The target is an EfeO-type cupredoxin-like domain-containing protein from Nitrosomonadales, and the sequence used may be one domain of it. The binder is a nanobody, a single antibody domain whose three loops (CDR1, CDR2 and CDR3) do most of the contacting. Every structure and every outcome described here comes from a structure prediction model; no assay has measured any of it.

Target sequence: MKISLLLLTWAYLGLVTISMTVSAAPNEISREQQARKPITVTIDAFQFQPDEIMIKRGQSIIFINKDEVPHTVTPDKNRHFIPSGIIKGGEQHEVLFESVGVQDYSCDFHPSMRGRVIVK

Starting nanobody sequence: DVQLVESGGGVVQPGGSLRLSCVASGYISDIFMMGWYRQAPGKEREKVAHILSDGEINYADSAKGRFTISRDESKNTVYLQMNSLRPEDTAAYYCRAITFRGGDDYWGQGTLVTVSS

Predicted complex (target, then binder):
């Protein structure tokens, strides 16, 4: 009873849990993740997404590079925040924003890649 | 490993010209960017120009109209043609390379440019 039921239920749960993990719990994890998620900007297809975001003073943004090439998050004015440096393809970097106001930035390698953080 | 060797620095009078060369060797197949940077006495190092592997070029404002970056892919060499040189162009000039996948950052030893009468 115990070993054969456990083996049968394990094999069934293996197949059902593959199906159930796709269908059974995605909304709860997604909601909880969204509620506690850090502030992020995605770098994808040579664009910052979103390219404009509003945050509170002293908050950080995690820049996630989904491109294969390196990028940077470099302030257009050096006094505003500490630049990310090189963010390798597939990597991420946290940038702290302490100065109130509009913080324009770009990629050092691709100057047409522009973004804006509005710090309040 | 990438090795960068600069040449072509020297002493020149105002209004003169110099051509800097940077030869890259070693593991060069993964170079994403090559560029020229300079550091004048008492100043921070600043970009002069860069060229990306796809051929995209960017110049600092101080270089526009007077300096030209170019690349000879067959020699793995990047050039900086400097025309109409001024005393404020006096600096150590450094070649830089950044690799595509590794994002590794390589610098040459520098070559000195002195613009004086």
């Amino acid at each position: 009873m115990k070993i054969s039921l456990l083996l049968l239920t394990w094999a069934y749960l293996g197949l059902v849990t593959i199906s159930m993990t796709v269908s059974a719990a995605p909304n709860e994890i997604s909601r909880e993740q969204q509620a506690r998620k850090p502030i992020t900007v995605t770098i994808d297809a040579f664009q910052f997404q979103p390219d404009e975001i509003m945050i509170k003073r002293g908050q950080s943004i995690i820049f996630i590079n989904k491109d294969e090439v390196p990028h940077t998050v470099t302030p257009d004015k050096n006094r505003h925040f500490i630049p990310s440096g090189i963010i390798k393809g597939g990597e991420q970097h946290e940038v702290l924003f302490e100065s109130v106001g509009v913080q324009d930035y770009s990629c050092d390698f691709h100057p047409s890649m522009r973004g804006r953080v509005i710090v309040k | 490993d990438v090795q960068l060797v600069e040449s072509g620095g020297g002493v020149v009078q105002p209004g003169g010209s110099l051509r800097l060369s940077c030869v890259a060797s070693g593991y060069i197949s993964d170079i994403f960017m090559m560029g020229w940077y300079r550091q004048a006495p008492g100043k921070e190092r600043e970009k002069v120009a860069h060229i990306l592997s796809d051929g995209e070029i960017n110049y600092a404002d101080s270089a526009k109209g007077r300096f030209t970056i170019s690349r000879d892919e067959s020699k793995n060499t990047v050039y900086l043609q400097m025309n109409s040189l001024r005393p404020e162009d006096t600096a150590a000039y450094y070649c830089r390379a950044i690799t595509f996948r590794g994002g590794d950052d390589y610098w040459g030893q520098g070559t000195l440019v002195t613009v004086s009468s």

Residues are numbered sequentially along each chain. The modelled site is made of target loops: E68, V69 and P70 in one stretch, I86 and K88 in another, and D108, F109, H110 and P111 in a third. It is largely hydrophobic, with charge supplied by E68, K88 and D108.

In the starting design, all three binder loops take part. From CDR1, F32 lies against target P70 and F109. From CDR2, H50 covers F109 and N58 rests on P111. From CDR3, I98 sits against I86 and F109, F100 covers V69, and the backbone of G102 hydrogen-bonds to K88. This is the best design so far as the rounds begin.

## Round 1: L52F

The mutation L52->F enlarges a CDR2 side chain at the edge of the interface. The binder's L52 makes only light contact with target F109 and H110.

Predicted affinity falls, and the starting design stays in place. The model no longer settles on a reliable placement for F52, so no new contacts can be read. The added bulk of the aromatic ring may be poorly accommodated here.

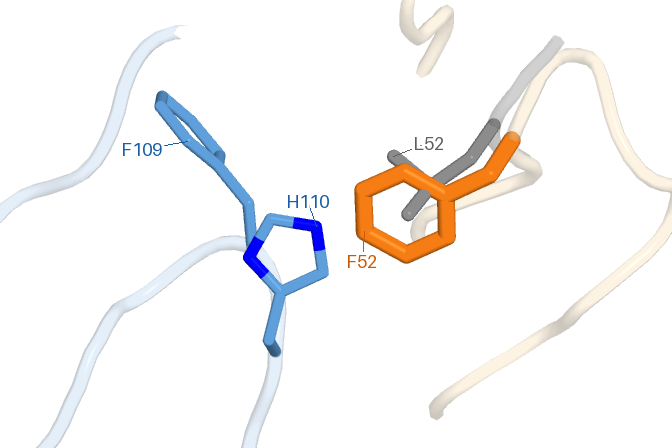
L52F in the binder's CDR2, old side chain gray and new one orange, with target F109 and H110 in blue. The close-ups each come from a single predicted structure, whose polar contacts are dashed; the text counts only contacts that most of the models share.

## Round 2: I98D

In CDR3, I98->D replaces a greasy side chain with a charged one. I98 sits between the binder's loop and target I86 and F109, both hydrophobic.

The change lowers predicted affinity and is not kept. D98 has no dependable modelled position. A likely reason is that a negative charge is costly to bury against an isoleucine and a phenylalanine.

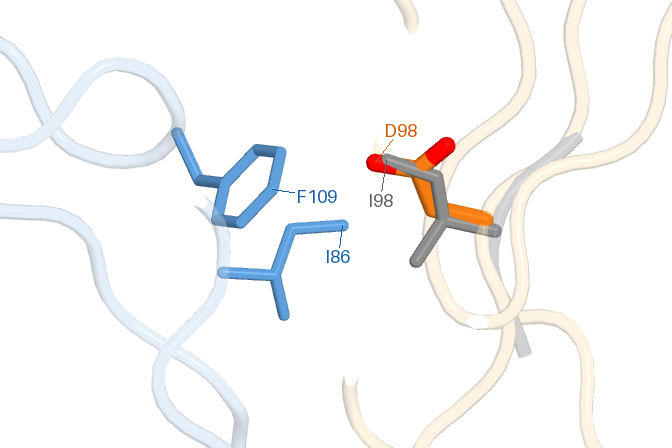
I98D, with the variant laid onto the earlier design's pose, beside target I86 and F109.

## Round 3: N58S

N58->S shortens a polar side chain in CDR2. The binder's N58 rests against target P111.

Predicted affinity is essentially unchanged, so the best design so far keeps N58. S58 only grazes P111. The smaller side chain reaches less of the proline, yet the loss seems to matter little, which suggests that N58 contributes modestly.

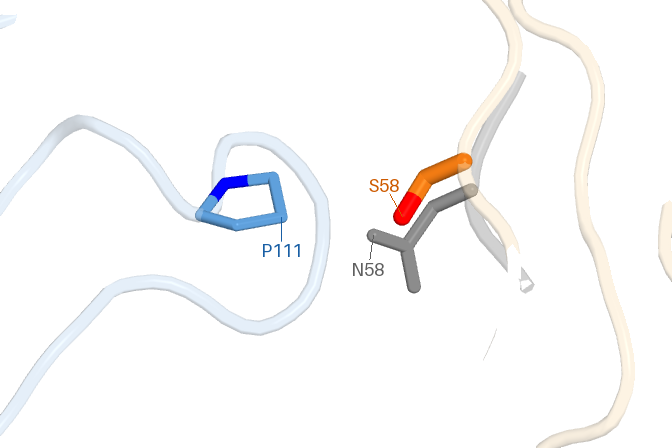
N58S in the binder's CDR2, beside target P111.

## Round 4: L52I

This round returns to L52, which still touches target F109 and H110 lightly. L52->I keeps the side chain hydrophobic and the same size, but moves its branch closer to the backbone.

Again predicted affinity falls, and L52 is retained. I52 has no trustworthy placement. Neither size nor polarity can account for this, and the contacts do not explain it; the position may simply be sensitive to side-chain shape.

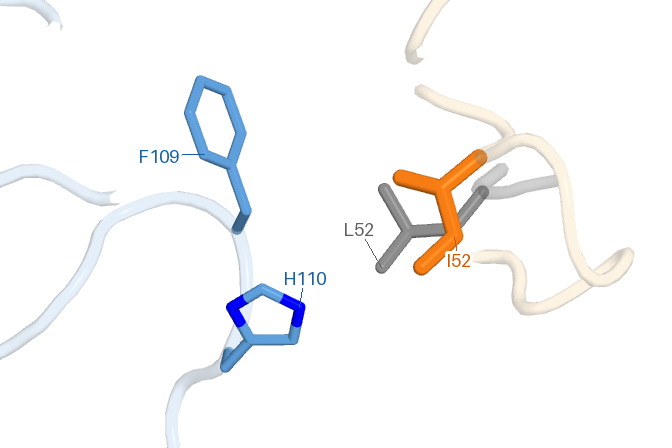
L52I in the binder's CDR2, beside target F109 and H110.

## Round 5: H50Y, T99I and G102W

Three mutations arrive together. H50->Y alters the CDR2 residue that covers target F109. T99->I alters a CDR3 residue that lightly touches P70. G102->W puts a large aromatic where a glycine had bonded to K88 through its backbone.

The combination is predicted to bind less well, and none of it is carried forward. None of the three new side chains has a reliable modelled position. Crowding by the tryptophan is one possible cause, but the round cannot separate the three.

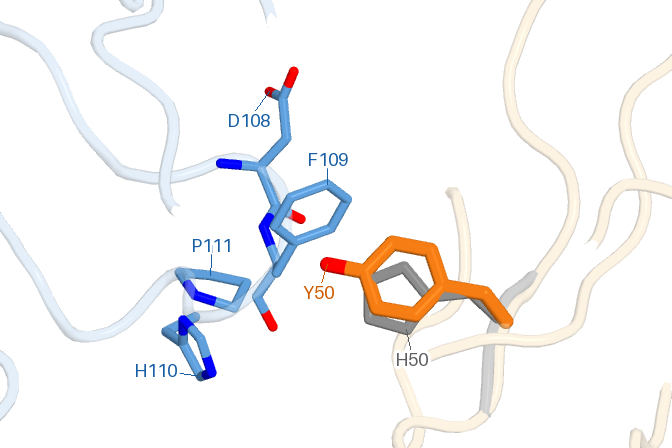
H50Y, with the variant laid onto the earlier design's pose, beside target D108, F109, H110 and P111.

## Round 6: F32W, L52M and F100L

Another trio changes three hydrophobic residues for other hydrophobic ones. The binder's F32 lies on target P70 and F109, L52 brushes F109 and H110, and F100 covers V69. They become W, M and L.

Predicted affinity falls, so all three original residues stay. The model finds no convincing pose for the new side chains. Since hydrophobic character is preserved throughout, size or shape is the likelier problem, though which mutation is responsible remains open.

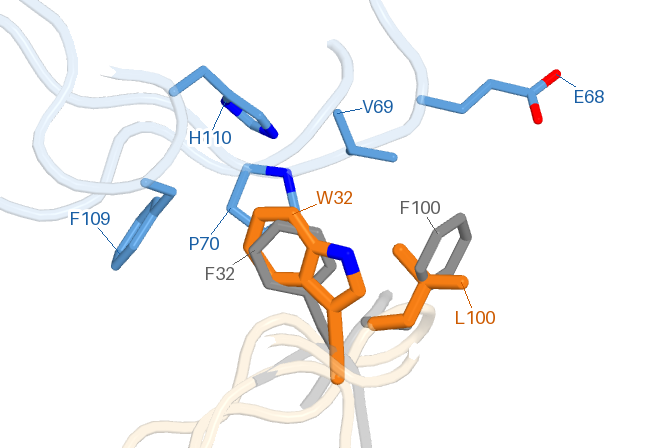
F32W and F100L in the binder, beside target E68, V69, P70, F109 and H110.

## Round 7: F100Y

F100->Y adds a hydroxyl to the CDR3 ring that covers target V69.

The outcome is level: predicted affinity neither rises nor falls appreciably, and F100 remains. Y100 covers V69 just as the phenylalanine did. The ring is preserved, and the extra polar group appears to gain no partner that would make it worthwhile.

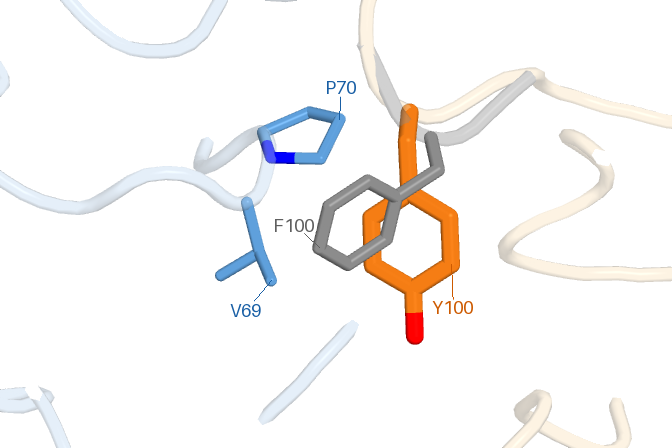
F100Y, with the old binder laid onto the new pose, beside target V69 and P70.

## Round 8: E56L

E56->L exchanges a charged CDR2 side chain for a hydrophobic one. The binder's E56 makes slight contact with target H110.

Predicted affinity holds steady, and E56 is kept. L56 touches both F109 and H110, but only lightly. A side chain at the margin of the interface probably has little influence, whether charged or greasy.

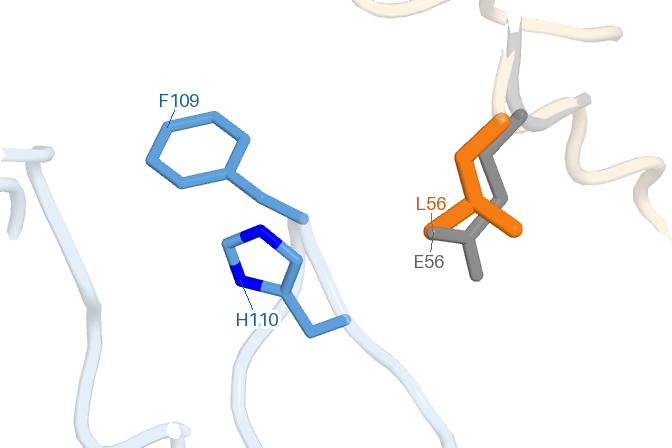
E56L in the binder's CDR2, beside target F109 and H110.

## Round 9: F100L

F100->L, previously seen only alongside two other mutations, is now made alone. F100 still covers target V69 from CDR3.

This time predicted affinity rises, and L100 enters the best design so far. L100 keeps the contact with V69, while the binder's unchanged F32 now also reaches target H110. A smaller, flexible hydrophobic side chain may suit the valine better than a flat ring. The result also makes F100L an unlikely culprit in round 6.

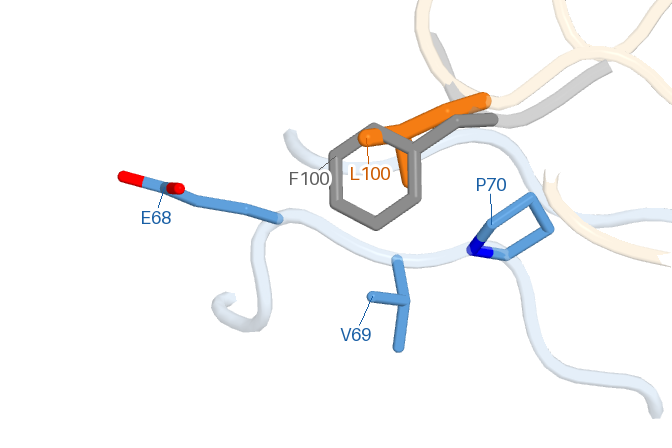
F100L in the binder's CDR3, beside target E68, V69 and P70.

## Round 10: G103A

G103->A adds a single methyl group in CDR3. The binder's G103 lies close to target I86 and K88 but scarcely contacts them.

Predicted affinity rises again, and A103 is carried forward with L100. A103 now sits firmly against P70 and K88, and the unchanged L52 gains a fuller contact with H110. The methyl group plausibly supplies hydrophobic surface that glycine lacks.

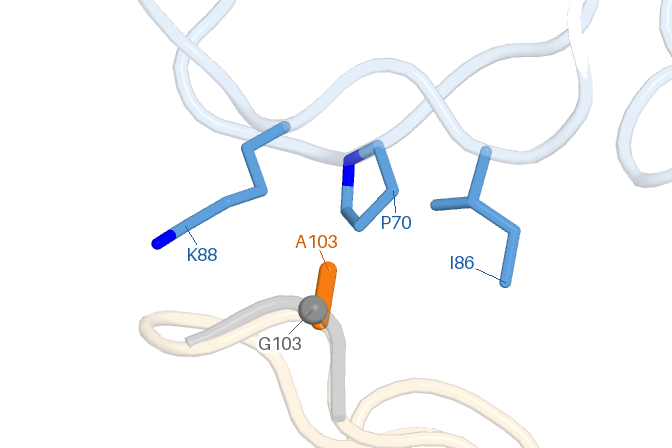
G103A in the binder's CDR3, beside target P70, I86 and K88.

## Round 11: F32Y

F32->Y adds one hydroxyl to the CDR1 ring. In the best design so far, F32 is buried against target V69, P70 and F109.

Predicted affinity falls sharply, and F32 stays. Y32 still meets V69 and P70 but loses F109, and the whole binder adopts a different pose. The polar hydroxyl may be unwelcome among these hydrophobic neighbors, although the shift in pose makes the cause uncertain.

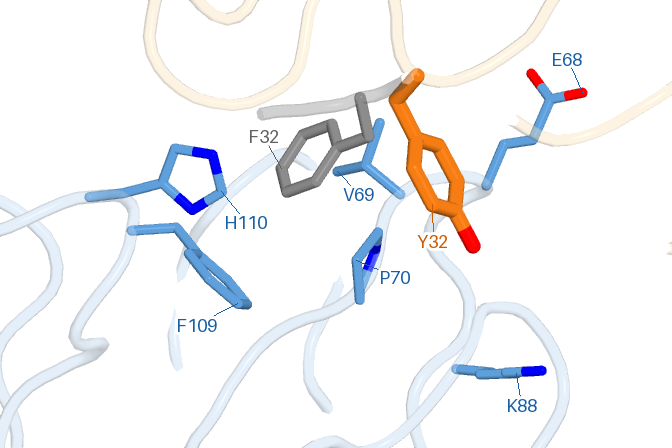
F32Y in the binder's CDR1, beside target E68, V69, P70, K88, F109 and H110.

## Round 12: N58W

N58->W places a large aromatic in CDR2, where N58 rests on target P111.

Predicted affinity falls, and N58 remains. W58 does keep the contact with P111, but elsewhere A103 loses its hold on P70. The tryptophan's bulk may disturb the fit of the other loops, costing more than the larger surface returns.

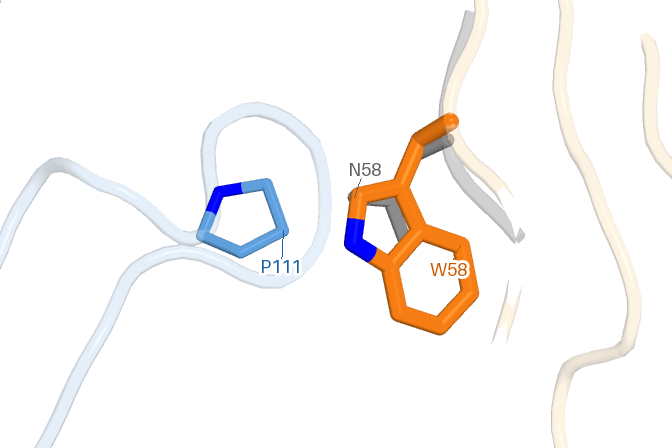
N58W in the binder's CDR2, beside target P111.

## Round 13: N58D, I98V and G102Q

Three mutations are combined. N58->D gives the CDR2 residue on target P111 a negative charge. I98->V trims the CDR3 residue between I86 and F109. G102->Q adds a polar side chain where glycine now only lightly touches K88.

Together they bring a rise in predicted affinity, and all three are carried forward. D58 stays on P111, V98 keeps both its contacts, and Q102 hydrogen-bonds to K88; L52 loses its fuller contact with H110. The new bond is an attractive explanation, since glutamine has a polar side chain and glycine has none, but the credit cannot be divided.

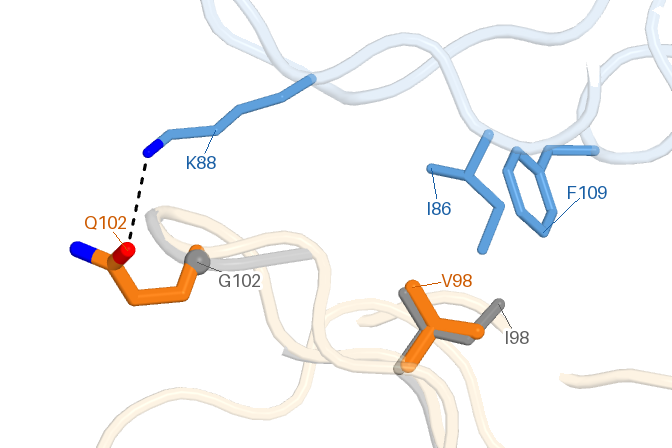
I98V and G102Q in the binder's CDR3, beside target I86, K88 and F109.

## Round 14: D105P

D105->P replaces an acidic CDR3 residue with a rigid one. The binder's D105 lies against target I86.

A large fall in predicted affinity follows, and D105 is kept. P105 has no dependable placement. Proline restricts the backbone and removes the charge, and either change could upset the loop.

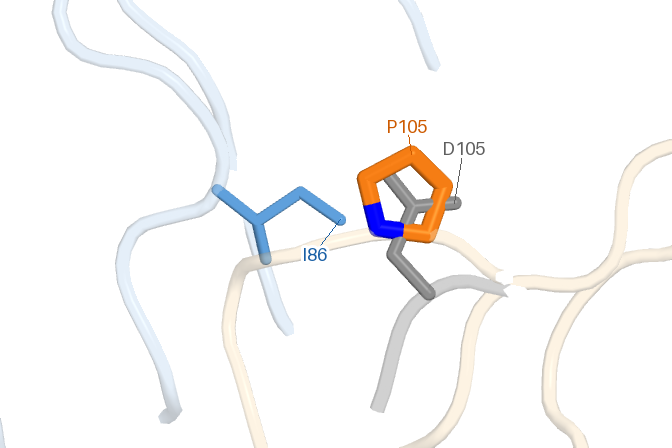
D105P, with the variant laid onto the earlier design's pose, beside target I86.

## Round 15: R96D

R96->D reverses a charge at the start of CDR3. The binder's R96 makes only slight contact with target I86 and F109.

Despite that small contact, predicted affinity drops steeply, and R96 stays. The model cannot place D96 with confidence. So light a contact hardly explains so large a loss; R96 may matter more for supporting the binder's own loop, which its positive charge could help to do.

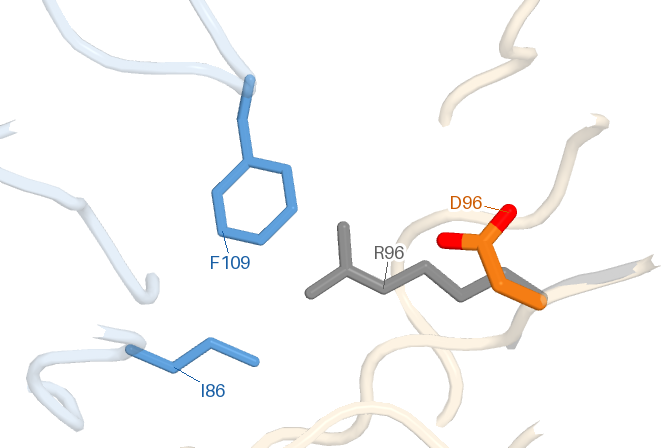
R96D, with the variant laid onto the earlier design's pose, beside target I86 and F109.

## Round 16: R96K, L100Y and D105I

Three CDR3 residues change at once. R96->K keeps the positive charge next to I86 and F109, L100->Y puts a ring back over V69, and D105->I makes the residue against I86 hydrophobic.

Predicted affinity falls heavily, and none of the mutations is kept. Y100 still covers V69 and I105 still meets I86, but K96 has no lasting contact with the target. Q102 now bonds to K88 through its backbone instead of its side chain. The surviving contacts do not explain the size of the loss, and no single mutation can be blamed.

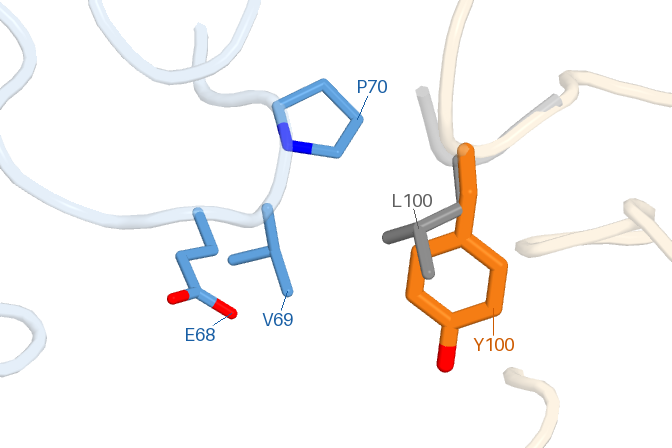
L100Y in the binder's CDR3, beside target E68, V69 and P70.

## Round 17: F32S

F32->S strips the ring from the CDR1 residue that lies against target V69, P70 and F109.

The result is another large fall in predicted affinity, and F32 is retained. S32 has no reliable modelled position. A small polar side chain cannot fill the space of a phenylalanine or offer comparable hydrophobic surface.

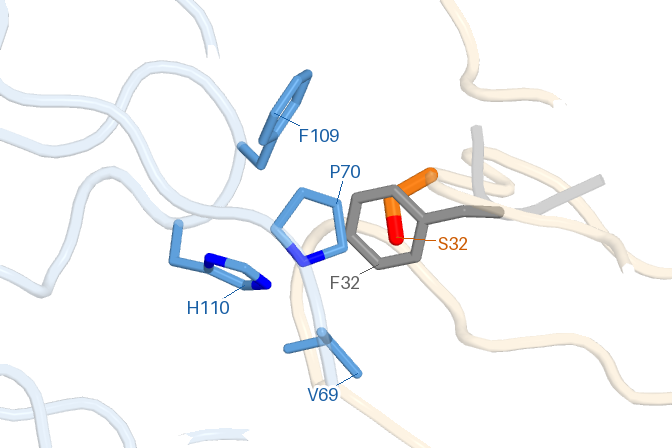
F32S in the binder's CDR1, beside target V69, P70, F109 and H110.

## Round 18: M33S

M33->S makes a similar exchange next door in CDR1. The binder's M33 sits against target F109.

Here too predicted affinity falls far, and M33 stays. S33 still meets F109, and the framework residue K47 gains a salt bridge with D108, but Q102 loses its hydrogen bond to K88. The smaller, more polar side chain probably covers F109 less well, and the new salt bridge does not make up for the damage.

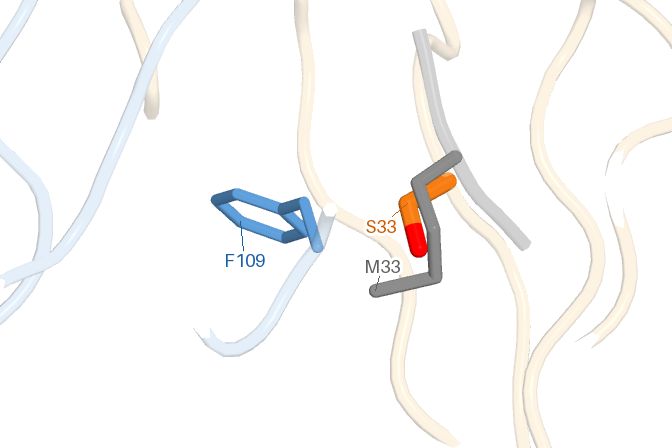
M33S in the binder's CDR1, beside target F109.

## The final design

The best design overall is the one reached in round 13, carrying N58D, I98V, F100L, G102Q and G103A. Its predicted affinity is far above that of the starting design, and its modelled interface is confident.

Final nanobody sequence: DVQLVESGGGVVQPGGSLRLSCVASGYISDIFMMGWYRQAPGKEREKVAHILSDGEIDYADSAKGRFTISRDESKNTVYLQMNSLRPEDTAAYYCRAVTLRQADDYWGQGTLVTVSS

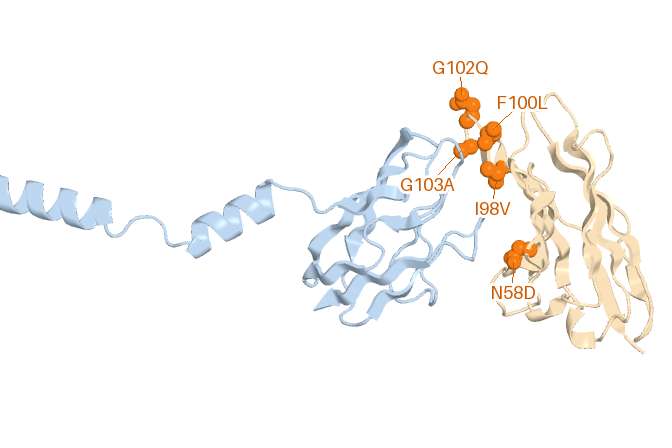
The whole final complex, target pale blue and binder pale orange, with the side chains that differ from the start as orange spheres.

## What this target wants from a binder

The predictions favor a hydrophobic core built around target V69, P70, I86 and F109. Position 32 carries much of it and wants phenylalanine: tyrosine and serine both cost heavily. Position 33 favors methionine over serine against F109. Position 98 favors a compact hydrophobic side chain, isoleucine or valine, and not aspartate. At position 100, leucine is preferred over phenylalanine for covering V69, while tyrosine brought no gain over phenylalanine.

Around K88, small and polar additions look useful. Alanine at 103 improves on glycine, and glutamine at 102 can hydrogen-bond to the lysine, though its benefit was seen only in company. Position 58, on P111, tolerates small polar residues; aspartate belongs to the final design without proven credit, and tryptophan is best avoided.

Two CDR3 positions deserve caution. R96 should not become aspartate, and D105 should not become proline; their joint replacement with lysine and isoleucine, alongside L100Y, also fared badly. L52 is best left alone, since phenylalanine and isoleucine each lower predicted affinity. H50, which covers F109 and also hydrogen-bonds to its backbone in the final model, was changed only in a failed combination, so its own preference remains untested.